A binder for this site on the DUF4160 domain-containing protein from Pseudomonadota had to combine two kinds of chemistry. It needed to cover a nonpolar patch, formed by a helix face and a neighbouring proline-containing loop, while accommodating the glutamates and asparagine beside it, whose polar groups are costly to take from water without a new partner. All structures and changes in binding described here were computed rather than measured.

Target sequence: MPSVSRINGLRVVIYPNDHKLAHVHVIGSGREASFYLNCPEGPPESRESKGFRAHELNPLVEKLMASLDEMCRSWRKIHGSFN

Starting nanobody (VHH) sequence: QVQLVESGGGLVQAGGSLRLSCAASGRYVNKYTLGWYRQAPGKQRELVAAINHRDRPNYGDFVKGRFTISRGNAKNTVYLQMNSLSVEDTAVYYCAASLPYNLEATWNDLDVINYWGQGTQVTVSS

Folding the sequences together gives this model.
């Protein structure tokens, strides 16, 4: 569906009908995690997680931080605001 | 990537004080939690103190008010003021940086650390 990026071979997805605080889903290999972006400054933080161990989540946060501007722009384009 | 350089280690008498410094460099360093861990010979690495991007500190249980962590205004330097030192504080002290996956990540879990410094020796003599 509306994939906005990939990190470590996983899809980064923003759902268009979600009106909560700015967040993304990281999906793949039967696993899913979601992260609050904390736009515009970050840092991203885990929202929910299934199938990921703690040591796998920290690198995902780091990669999301590196692309935070892109993620926040994509969220705003879809939802109009960060909140 | 983040690079961490410790300084301020050395030899000090029991009851004395020592101040450690850690210079952090890298993109987004101001968003990382910075902290100090220590490892004595034959022991596991343990949390001494950490301070997050909003200047909230957390301390290992053994500190008991003797040590104070602080962060420079530019957020890229962290300090550890160590008072009332005893021989049991002798260890290699490592600077550490973490961009944790949640607000409640424990600092006792080494798996949350993204980067380590090379360490600085602190030796407390009686």
């Amino acid at each position: 569906m509306p994939s906005v990026s990939r990190i470590n071979g996983l899809r980064v997805v923003i759902y268009p009908n979600d009106h909560k605080l700015a967040h993304v889903h990281v999906i793949g290999s039967g696993r899913e995690a979601s992260f609050y972006l904390n736009c515009p400054e970050g840092p991203p933080e885990s929202r929910e997680s299934k199938g990921f161990r703690a040591h796998e989540l920290n690198p995902l946060v780091e990669k999301l931080m590196a692309s935070l501007d892109e993620m926040c722009r994509s969220w705003r384009k879809i939802h109009g605001s960060f909140n | 990537q983040v690079q961490l350089v410790e300084s301020g280690g050395g030899l000090v008498q029991a009851g004395g004080s020592l101040r450690l410094s850690c210079a952090a460099s890298g993109r987004y360093v101001n968003k990382y939690t910075l902290g100090w861990y220590r490892q004595a010979p034959g022991k596991q690495r343990e949390l001494v103190a950490a301070i997050n991007h909003r200047d909230r500190p957390n301390y290992g249980d053994f500190v008991k008010g003797r040590f104070t962590i602080s962060r420079g205004n530019a957020k890229n330097t962290v300090y550890l003021q160590m008072n009332s030192l005893s021989v049991e504080d002798t260890a290699v002290y490592y600077c550490a940086a973490s961009l944790p996956y949640n607000l409640e990540a424990t600092w006792n879990d080494l798996d949350v650390i993204n980067y380590w410094g090379q360490g600085t020796q602190v030796t407390v003599s009686s």

Residues were numbered sequentially along each chain, not by an antibody scheme. In the starting model, binder Y28 and K31 in CDR1, H53 in CDR2 and L99 in CDR3 together covered target P43, V61, M65 and A66. Binder Y32 and Y115 hydrogen-bonded to target E62, while other CDR3 residues met target E45, S46, A54, L57 and N58. In each round a script made one or more swaps in the parent, meaning the best design so far. Swaps were carried forward only when the variant came out ahead.

Round 1 made the CDR3 swap L103->F, replacing a leucine that rested against target E45. The change was predicted to be harmless, but brought no gain and was not kept. The phenylalanine retained that contact and also reached target P43, which suggested that extra nonpolar surface was worth little here.

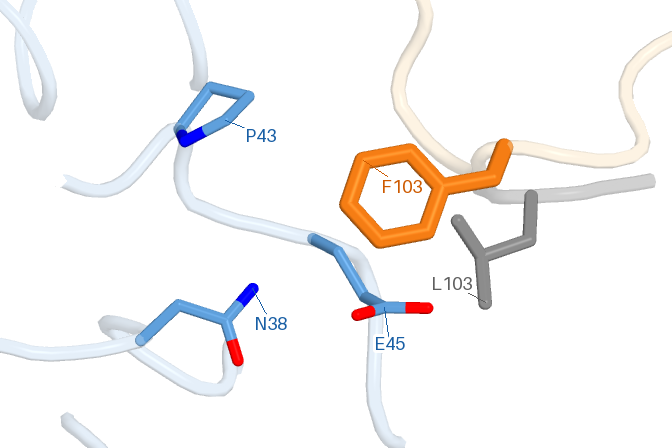
Binder L103->F is shown near target N38, P43 and E45, with the old side chain in gray, the new one in orange and target residues in blue. Dashes in these pictures mark polar contacts in a single prediction; the text goes by what most predictions agree on, which may be fewer bonds.

In round 2, Y115->K replaced a CDR3 tyrosine that lay against target E62 and hydrogen-bonded to it. The variant came out about level in the prediction, and the parent stayed. The lysine found no lasting partner, but binder S98 gained a hydrogen bond to target N58, and binder N114 one to target E62. These may have offset the loss.

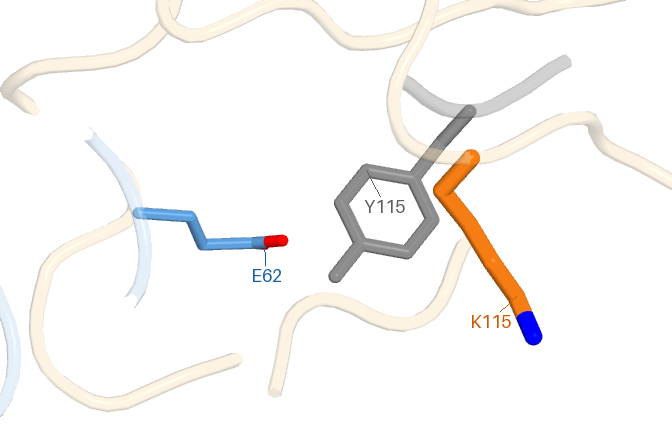
Binder Y115->K is shown beside target E62.

Round 3 combined Y28->T, L99->M and P100->L. Binder Y28 had covered target M65 and A66, L99 had sat among target P43, V61, E62 and M65, and P100 had only grazed target P44, N58 and V61. Together the swaps were predicted to be very harmful. No reliable bound arrangement emerged. Losing the tyrosine ring could have uncovered the helix, but no swap was tested separately in this round.

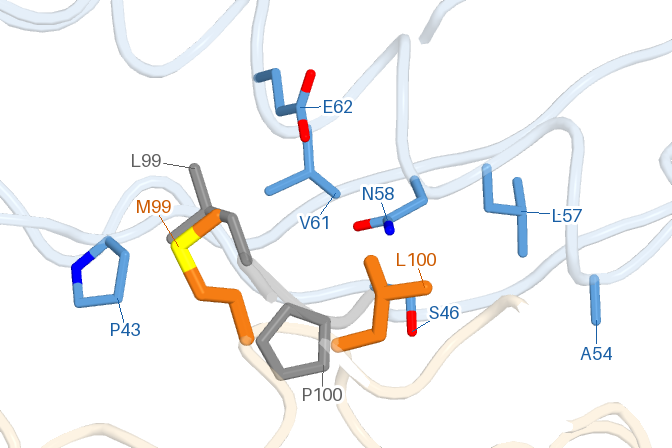
Binder L99->M and P100->L are shown with target residues including P43, L57, N58, V61 and E62.

Round 4 tested Y32->W alone, at the CDR1 tyrosine that hydrogen-bonded to target E62. It came out far behind in the prediction, and the binder could not be placed with confidence. Tryptophan is bulkier and lacks the hydroxyl, so it probably could not reproduce the geometry of that bond.

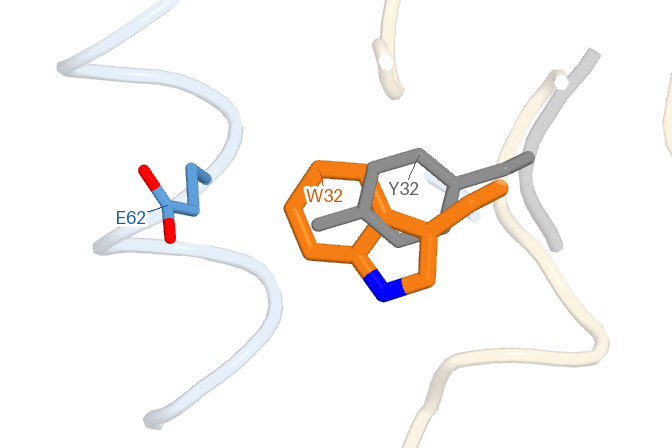
Binder Y32->W appears next to target E62.

Round 5 brought together Y28->F, L99->E and V112->H. Binder Y28 and L99 had flanked target M65, with L99 also touching target P43, V61 and E62, while the V112 backbone had hydrogen-bonded to target N58. The set was predicted to be strongly harmful and gave no trustworthy complex. A carboxylate on a nonpolar patch, close to target E62, was a plausible cause, although the other swaps may have contributed.

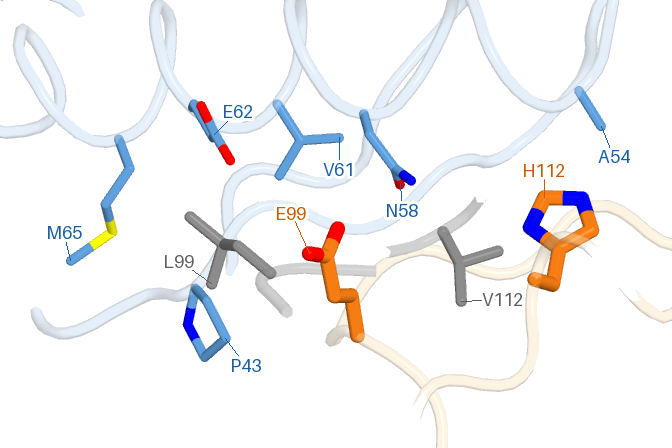
Binder L99->E and V112->H are shown with target P43, A54, N58, V61, E62 and M65.

Round 6 made P100->L by itself, at the CDR3 proline that skimmed target P44, N58 and V61. This variant came out ahead in the prediction and became the parent. The leucine settled against target L57, N58 and V61, probably covering the helix better than the compact proline ring had. That apparently outweighed some losses: binder L99 left target P43, and binder Y101 gave up its packing and backbone hydrogen bond with target S46.

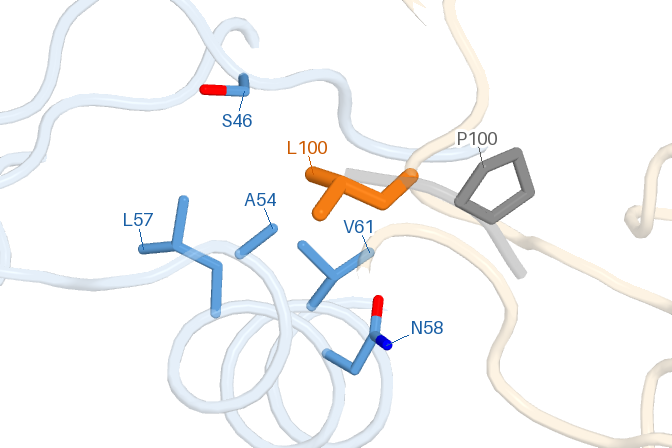
Binder P100->L is shown among target S46, A54, L57, N58 and V61.

Round 7 introduced Y28->H, T106->P and V112->I. In the parent, Y28 lay on target M65 and A66, T106 had no stable contact, and V112 brushed target A54 and N58. The prediction put the variant far behind, without a dependable binding mode. A more polar ring at position 28 or a proline constraining CDR3 could each have been responsible.

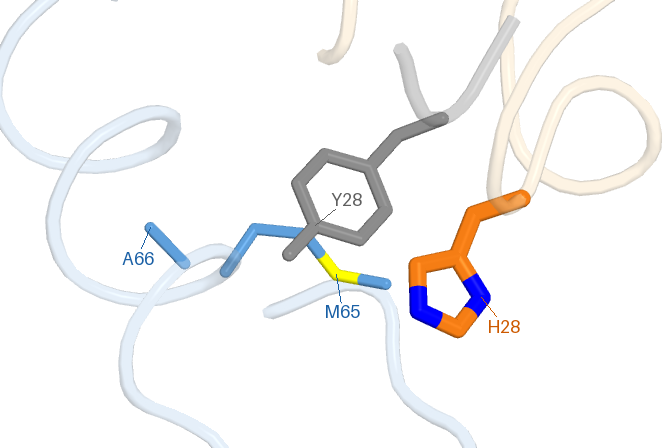
Binder Y28->H is shown beside target M65 and A66.

The swaps in round 8 were Y28->W, I113->F and Y115->R. Binder Y28 had touched target M65 and A66, the I113 backbone had hydrogen-bonded to target N58, and Y115 had bonded to target E62. The combination was predicted to be harmful. The tryptophan spread over target E41 to P44, M65 and L68 and bonded to the E41 backbone, the arginine formed a salt bridge with target E62, and the phenylalanine scarcely met target N58. Meanwhile binder K31 lost its hold on target E41 and M65, and binder Y32 its bond to target E62. The new contacts may thus have displaced more useful ones.

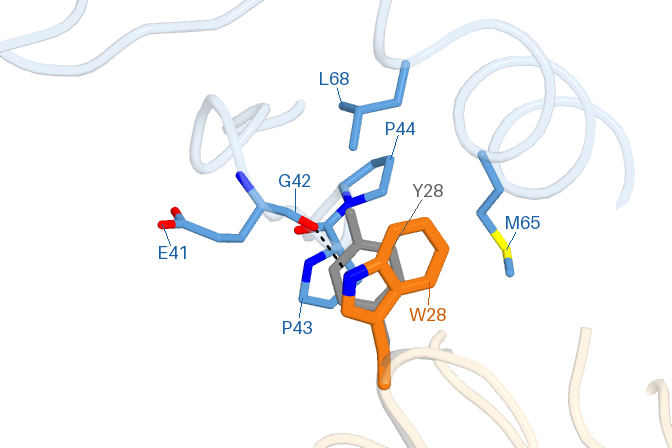
Binder Y28->W is shown with target E41 to P44, M65 and L68, with the old binder laid onto the new pose.

Round 9 comprised L99->Y, V112->A and Y115->R. Binder L99 had pressed on target V61 and E62, V112 had lightly touched target A54 and N58, and Y115 had hydrogen-bonded to target E62. The variant fell far behind in the prediction, and its position on the target was uncertain. A rigid ring may have fitted poorly at position 99, though that swap was not isolated.

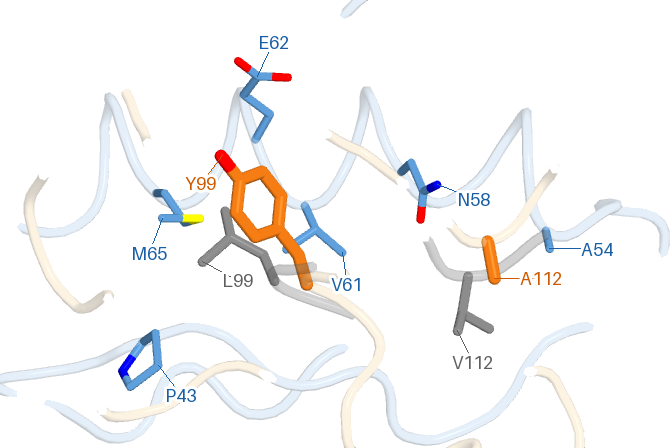
Binder L99->Y and V112->A appear with target P43, A54, N58, V61, E62 and M65.

Round 10 made L103->R, N108->Y and V112->I, all in CDR3. In this parent neither L103 nor N108 held a steady contact, and V112 only grazed target A54 and N58. The set was predicted to be helpful, and all three swaps were carried forward. The arginine lay along target E45, making a salt bridge and a backbone hydrogen bond to it, whereas Y108 stayed free and I112 touched as lightly as the valine had. Charge pairing was the likeliest explanation, although the arginine was not tested alone.

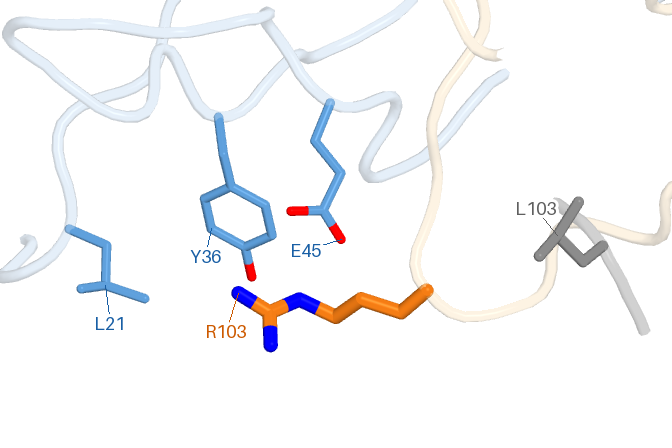
Binder L103->R is shown with target L21, Y36 and E45, with the old binder laid onto the new pose.

In round 11, L99->D, L100->F and N114->D altered residues facing the helix. Binder L99 had contacted target V61, E62 and M65, L100 had covered target L57, N58 and V61, and N114 had leaned on target N58. These swaps were predicted to be very harmful, and no credible complex was obtained. Adding carboxylates near an acidic, partly nonpolar surface was probably costly, and the phenylalanine may have added crowding.

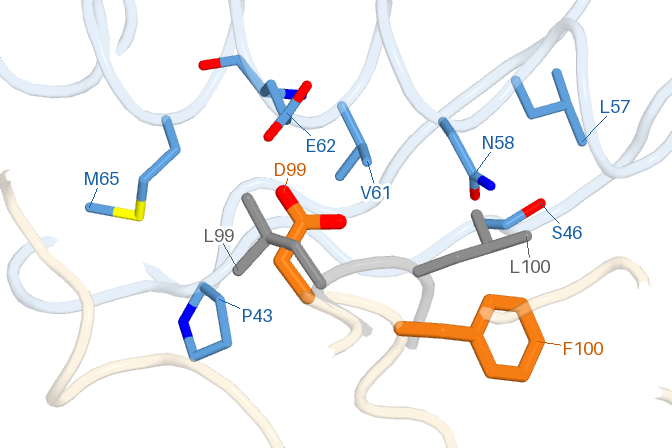
Binder L99->D and L100->F are shown near target residues including L57, N58, V61, E62 and M65, with the variant laid onto the earlier design's pose.

Round 12 combined Y28->H, K31->P and I112->V. Binder Y28 had rested on target M65 and A66, K31 had bonded to the target E41 backbone while lying across P43 and M65, and I112 had skimmed target A54 and N58. The result came out far behind in the prediction, with no reliable placement. Proline has neither the reach nor the hydrogen-bond donors of lysine, so disruption of CDR1, perhaps compounded by the histidine, seemed likely.

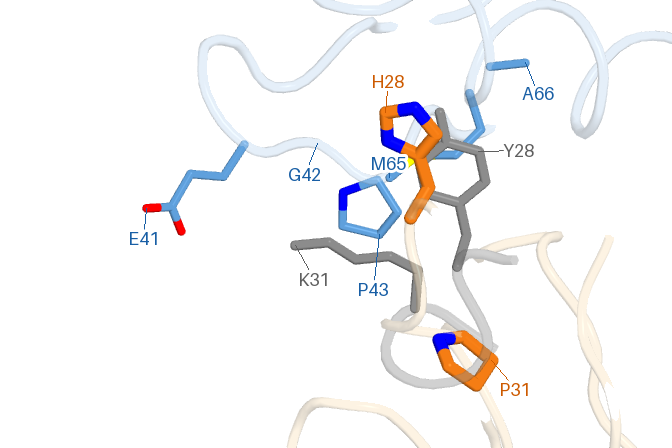
Binder K31->P and Y28->H are shown with target E41, G42, P43, M65 and A66.

Round 13 tested D111->I, at a CDR3 aspartate whose backbone hydrogen-bonded to target N58. This single swap was predicted to be severely harmful and left the bound arrangement unresolved. A backbone contact did not by itself explain such dependence on the side chain. The aspartate may have supported a loop shape that the branched, nonpolar isoleucine could not.

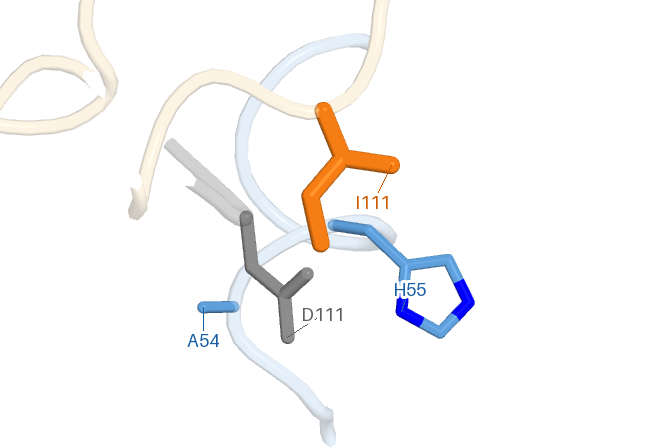
Binder D111->I appears beside target A54 and H55.

Round 14 introduced L100->V, N102->G and R103->I. Binder L100 had covered target L57, N58 and V61, N102 had brushed target E45 and S46, and R103 had paired with target E45. In the prediction the variant came out far behind. The valine reached only target N58, and positions 102 and 103 held no stable contact, although binder D111 now touched target H55. Reduced helix coverage and the missing salt bridge probably both mattered.

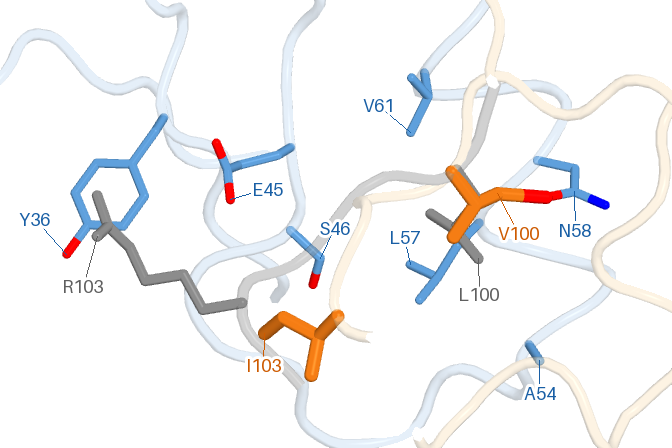
Binder L100->V and R103->I are shown with target residues including E45, L57, N58 and V61.

In round 15, I113->R replaced a CDR3 residue in marginal contact with target N58. The swap was predicted to be harmless but no improvement, so the parent stood. The arginine touched just as faintly, consistent with a side chain that contributed little directly. Elsewhere, binder S98 and the I112 backbone took over from D111 in bonding to target N58, and binder L99 regained target P43.

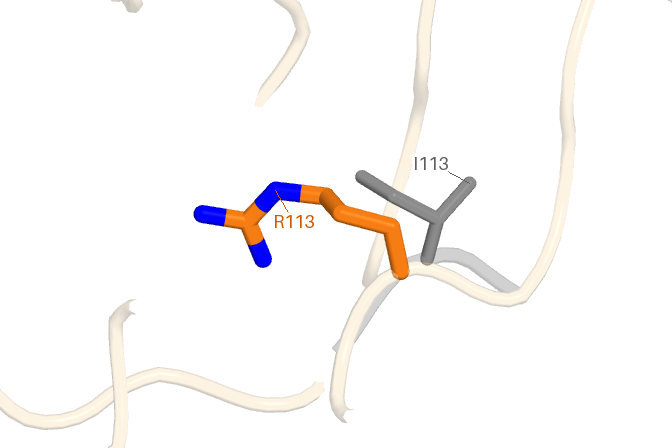
Binder I113->R is shown with no target residue close enough to be drawn.

Round 16 made K31->F, Y32->H and D109->M. Binder K31 had engaged target E41, P43 and M65, Y32 had hydrogen-bonded to target E62, and D109 in CDR3 had just reached target A54. The trio was predicted to be strongly harmful, and the binder could not be confidently positioned. Loss of the CDR1 hydrogen bonds was a reasonable explanation, though the blame could not be divided.

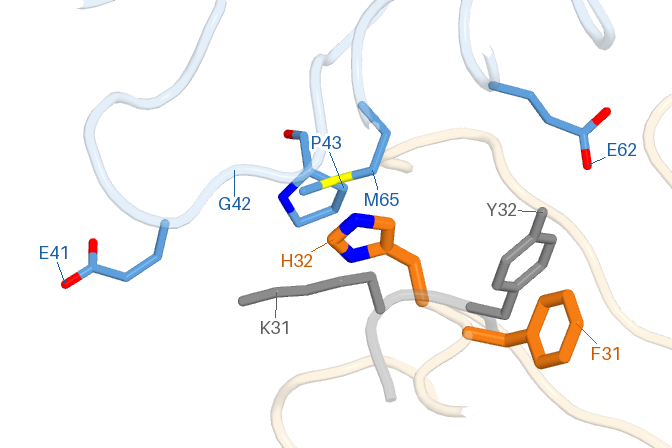
Binder K31->F and Y32->H are shown with target E41, G42, P43, E62 and M65, with the variant laid onto the earlier design's pose.

Round 17 joined L99->G, N102->Y and I113->Y. Binder L99 had lain against target V61, E62 and M65, whereas N102 had only grazed target E45 and S46, and I113 target N58. The prediction left this variant far behind, with no dependable complex. Glycine removed a side chain from the nonpolar patch and may also have loosened CDR3, while the effect of the tyrosines remained unknown.

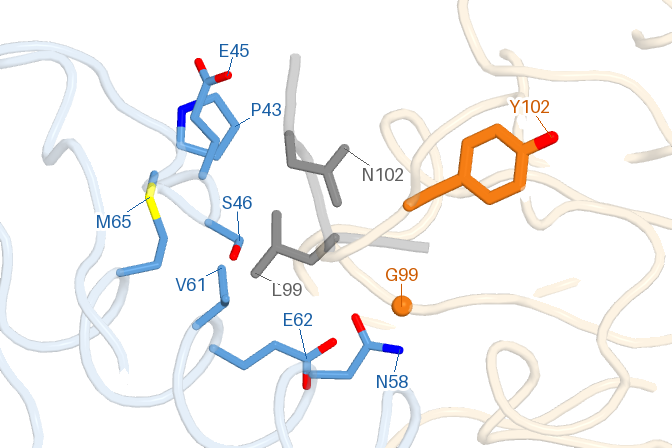
Binder L99->G and N102->Y appear with target residues including E45, S46, V61, E62 and M65.

Round 18 paired L99->M with N114->A. The leucine had contacted target V61, E62 and M65, and the asparagine target N58. The pair came out ahead in the prediction and entered the parent. The methionine spanned target P43, V61 and M65, and the alanine stayed against target N58. Binder Y32 now also packed against target E62, and binder D111 traded its bond to target N58 for packing on target A54 and a bond to its backbone. A flexible nonpolar chain may have suited the patch better, or the smaller alanine may have let CDR3 settle.

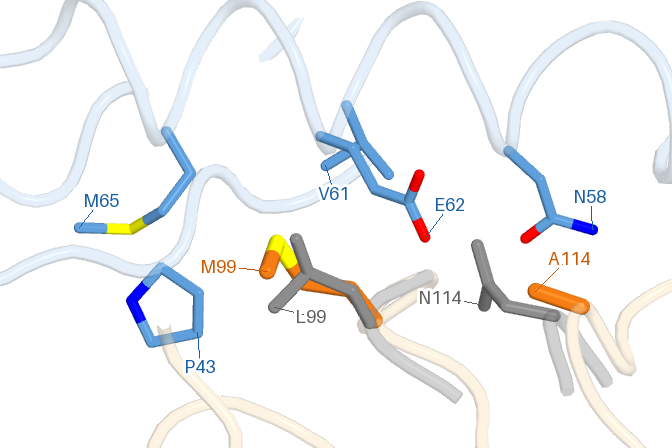
Binder L99->M and N114->A are shown among target P43, N58, V61, E62 and M65.

Round 19 combined Y32->N, N102->E and Y115->R. Both tyrosines had packed against target E62 and hydrogen-bonded to it, while N102 had no stable partner. The swaps were predicted to be very harmful. None of the new residues held a steady contact. Binder M99 gained a backbone bond to target N58 but left target P43, and binder L100 left target V61. Since Y115 had been replaceable in round 2, shortening Y32 was the likelier cause.

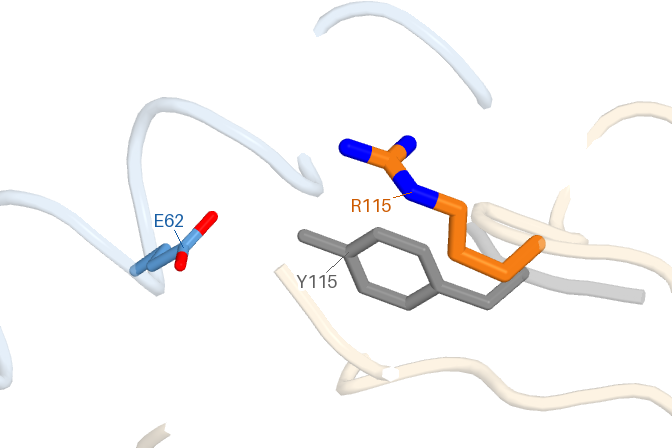
Binder Y115->R is shown beside target E62.

The best design overall was that of round 18, carrying L99->M, P100->L, L103->R, N108->Y, V112->I and N114->A. It came out far ahead of the starting nanobody in the prediction, and its interface was modelled with confidence.

Final sequence: QVQLVESGGGLVQAGGSLRLSCAASGRYVNKYTLGWYRQAPGKQRELVAAINHRDRPNYGDFVKGRFTISRGNAKNTVYLQMNSLSVEDTAVYYCAASMLYNREATWYDLDIIAYWGQGTQVTVSS

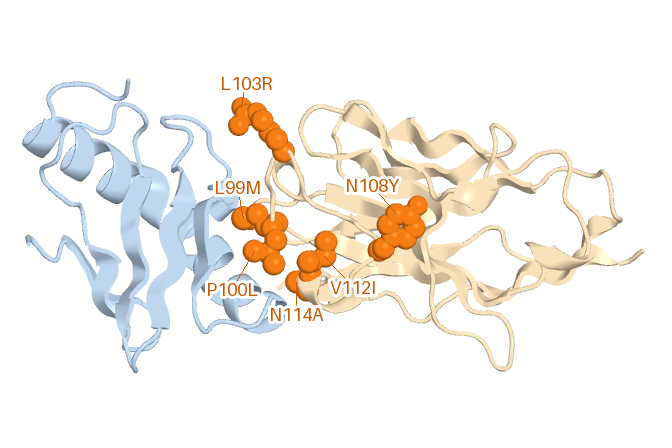
The whole final complex is shown with the target in pale blue, the binder in pale orange and the side chains that differ from the start as orange spheres.

Taken together, the predictions favored nonpolar side chains of moderate size at the centre of the interface: methionine at binder position 99 over target P43, V61 and M65, and leucine at 100 over target L57, N58 and V61. Only the leucine's benefit was isolated. They also favored keeping CDR1 intact, with binder Y28 on target M65 and A66, K31 reaching the target E41 backbone, and Y32 bonded to target E62. The evidence was direct for Y32 but came from combined swaps for the others.

Around that centre, the preferred design offered polar partners: arginine at binder position 103 for target E45, aspartate at 111 for hydrogen bonds to target A54 and H55, and the backbone at 112 for target N58, with a small alanine nearby at 114. Binder positions 113 and 115 each tolerated a basic residue without gain. The predictions disfavored tryptophan at 32 and isoleucine at 111, along with every combination that put an acid, glycine or tyrosine at 99, replaced the leucine at 100, or added contacts at the expense of those CDR1 already made.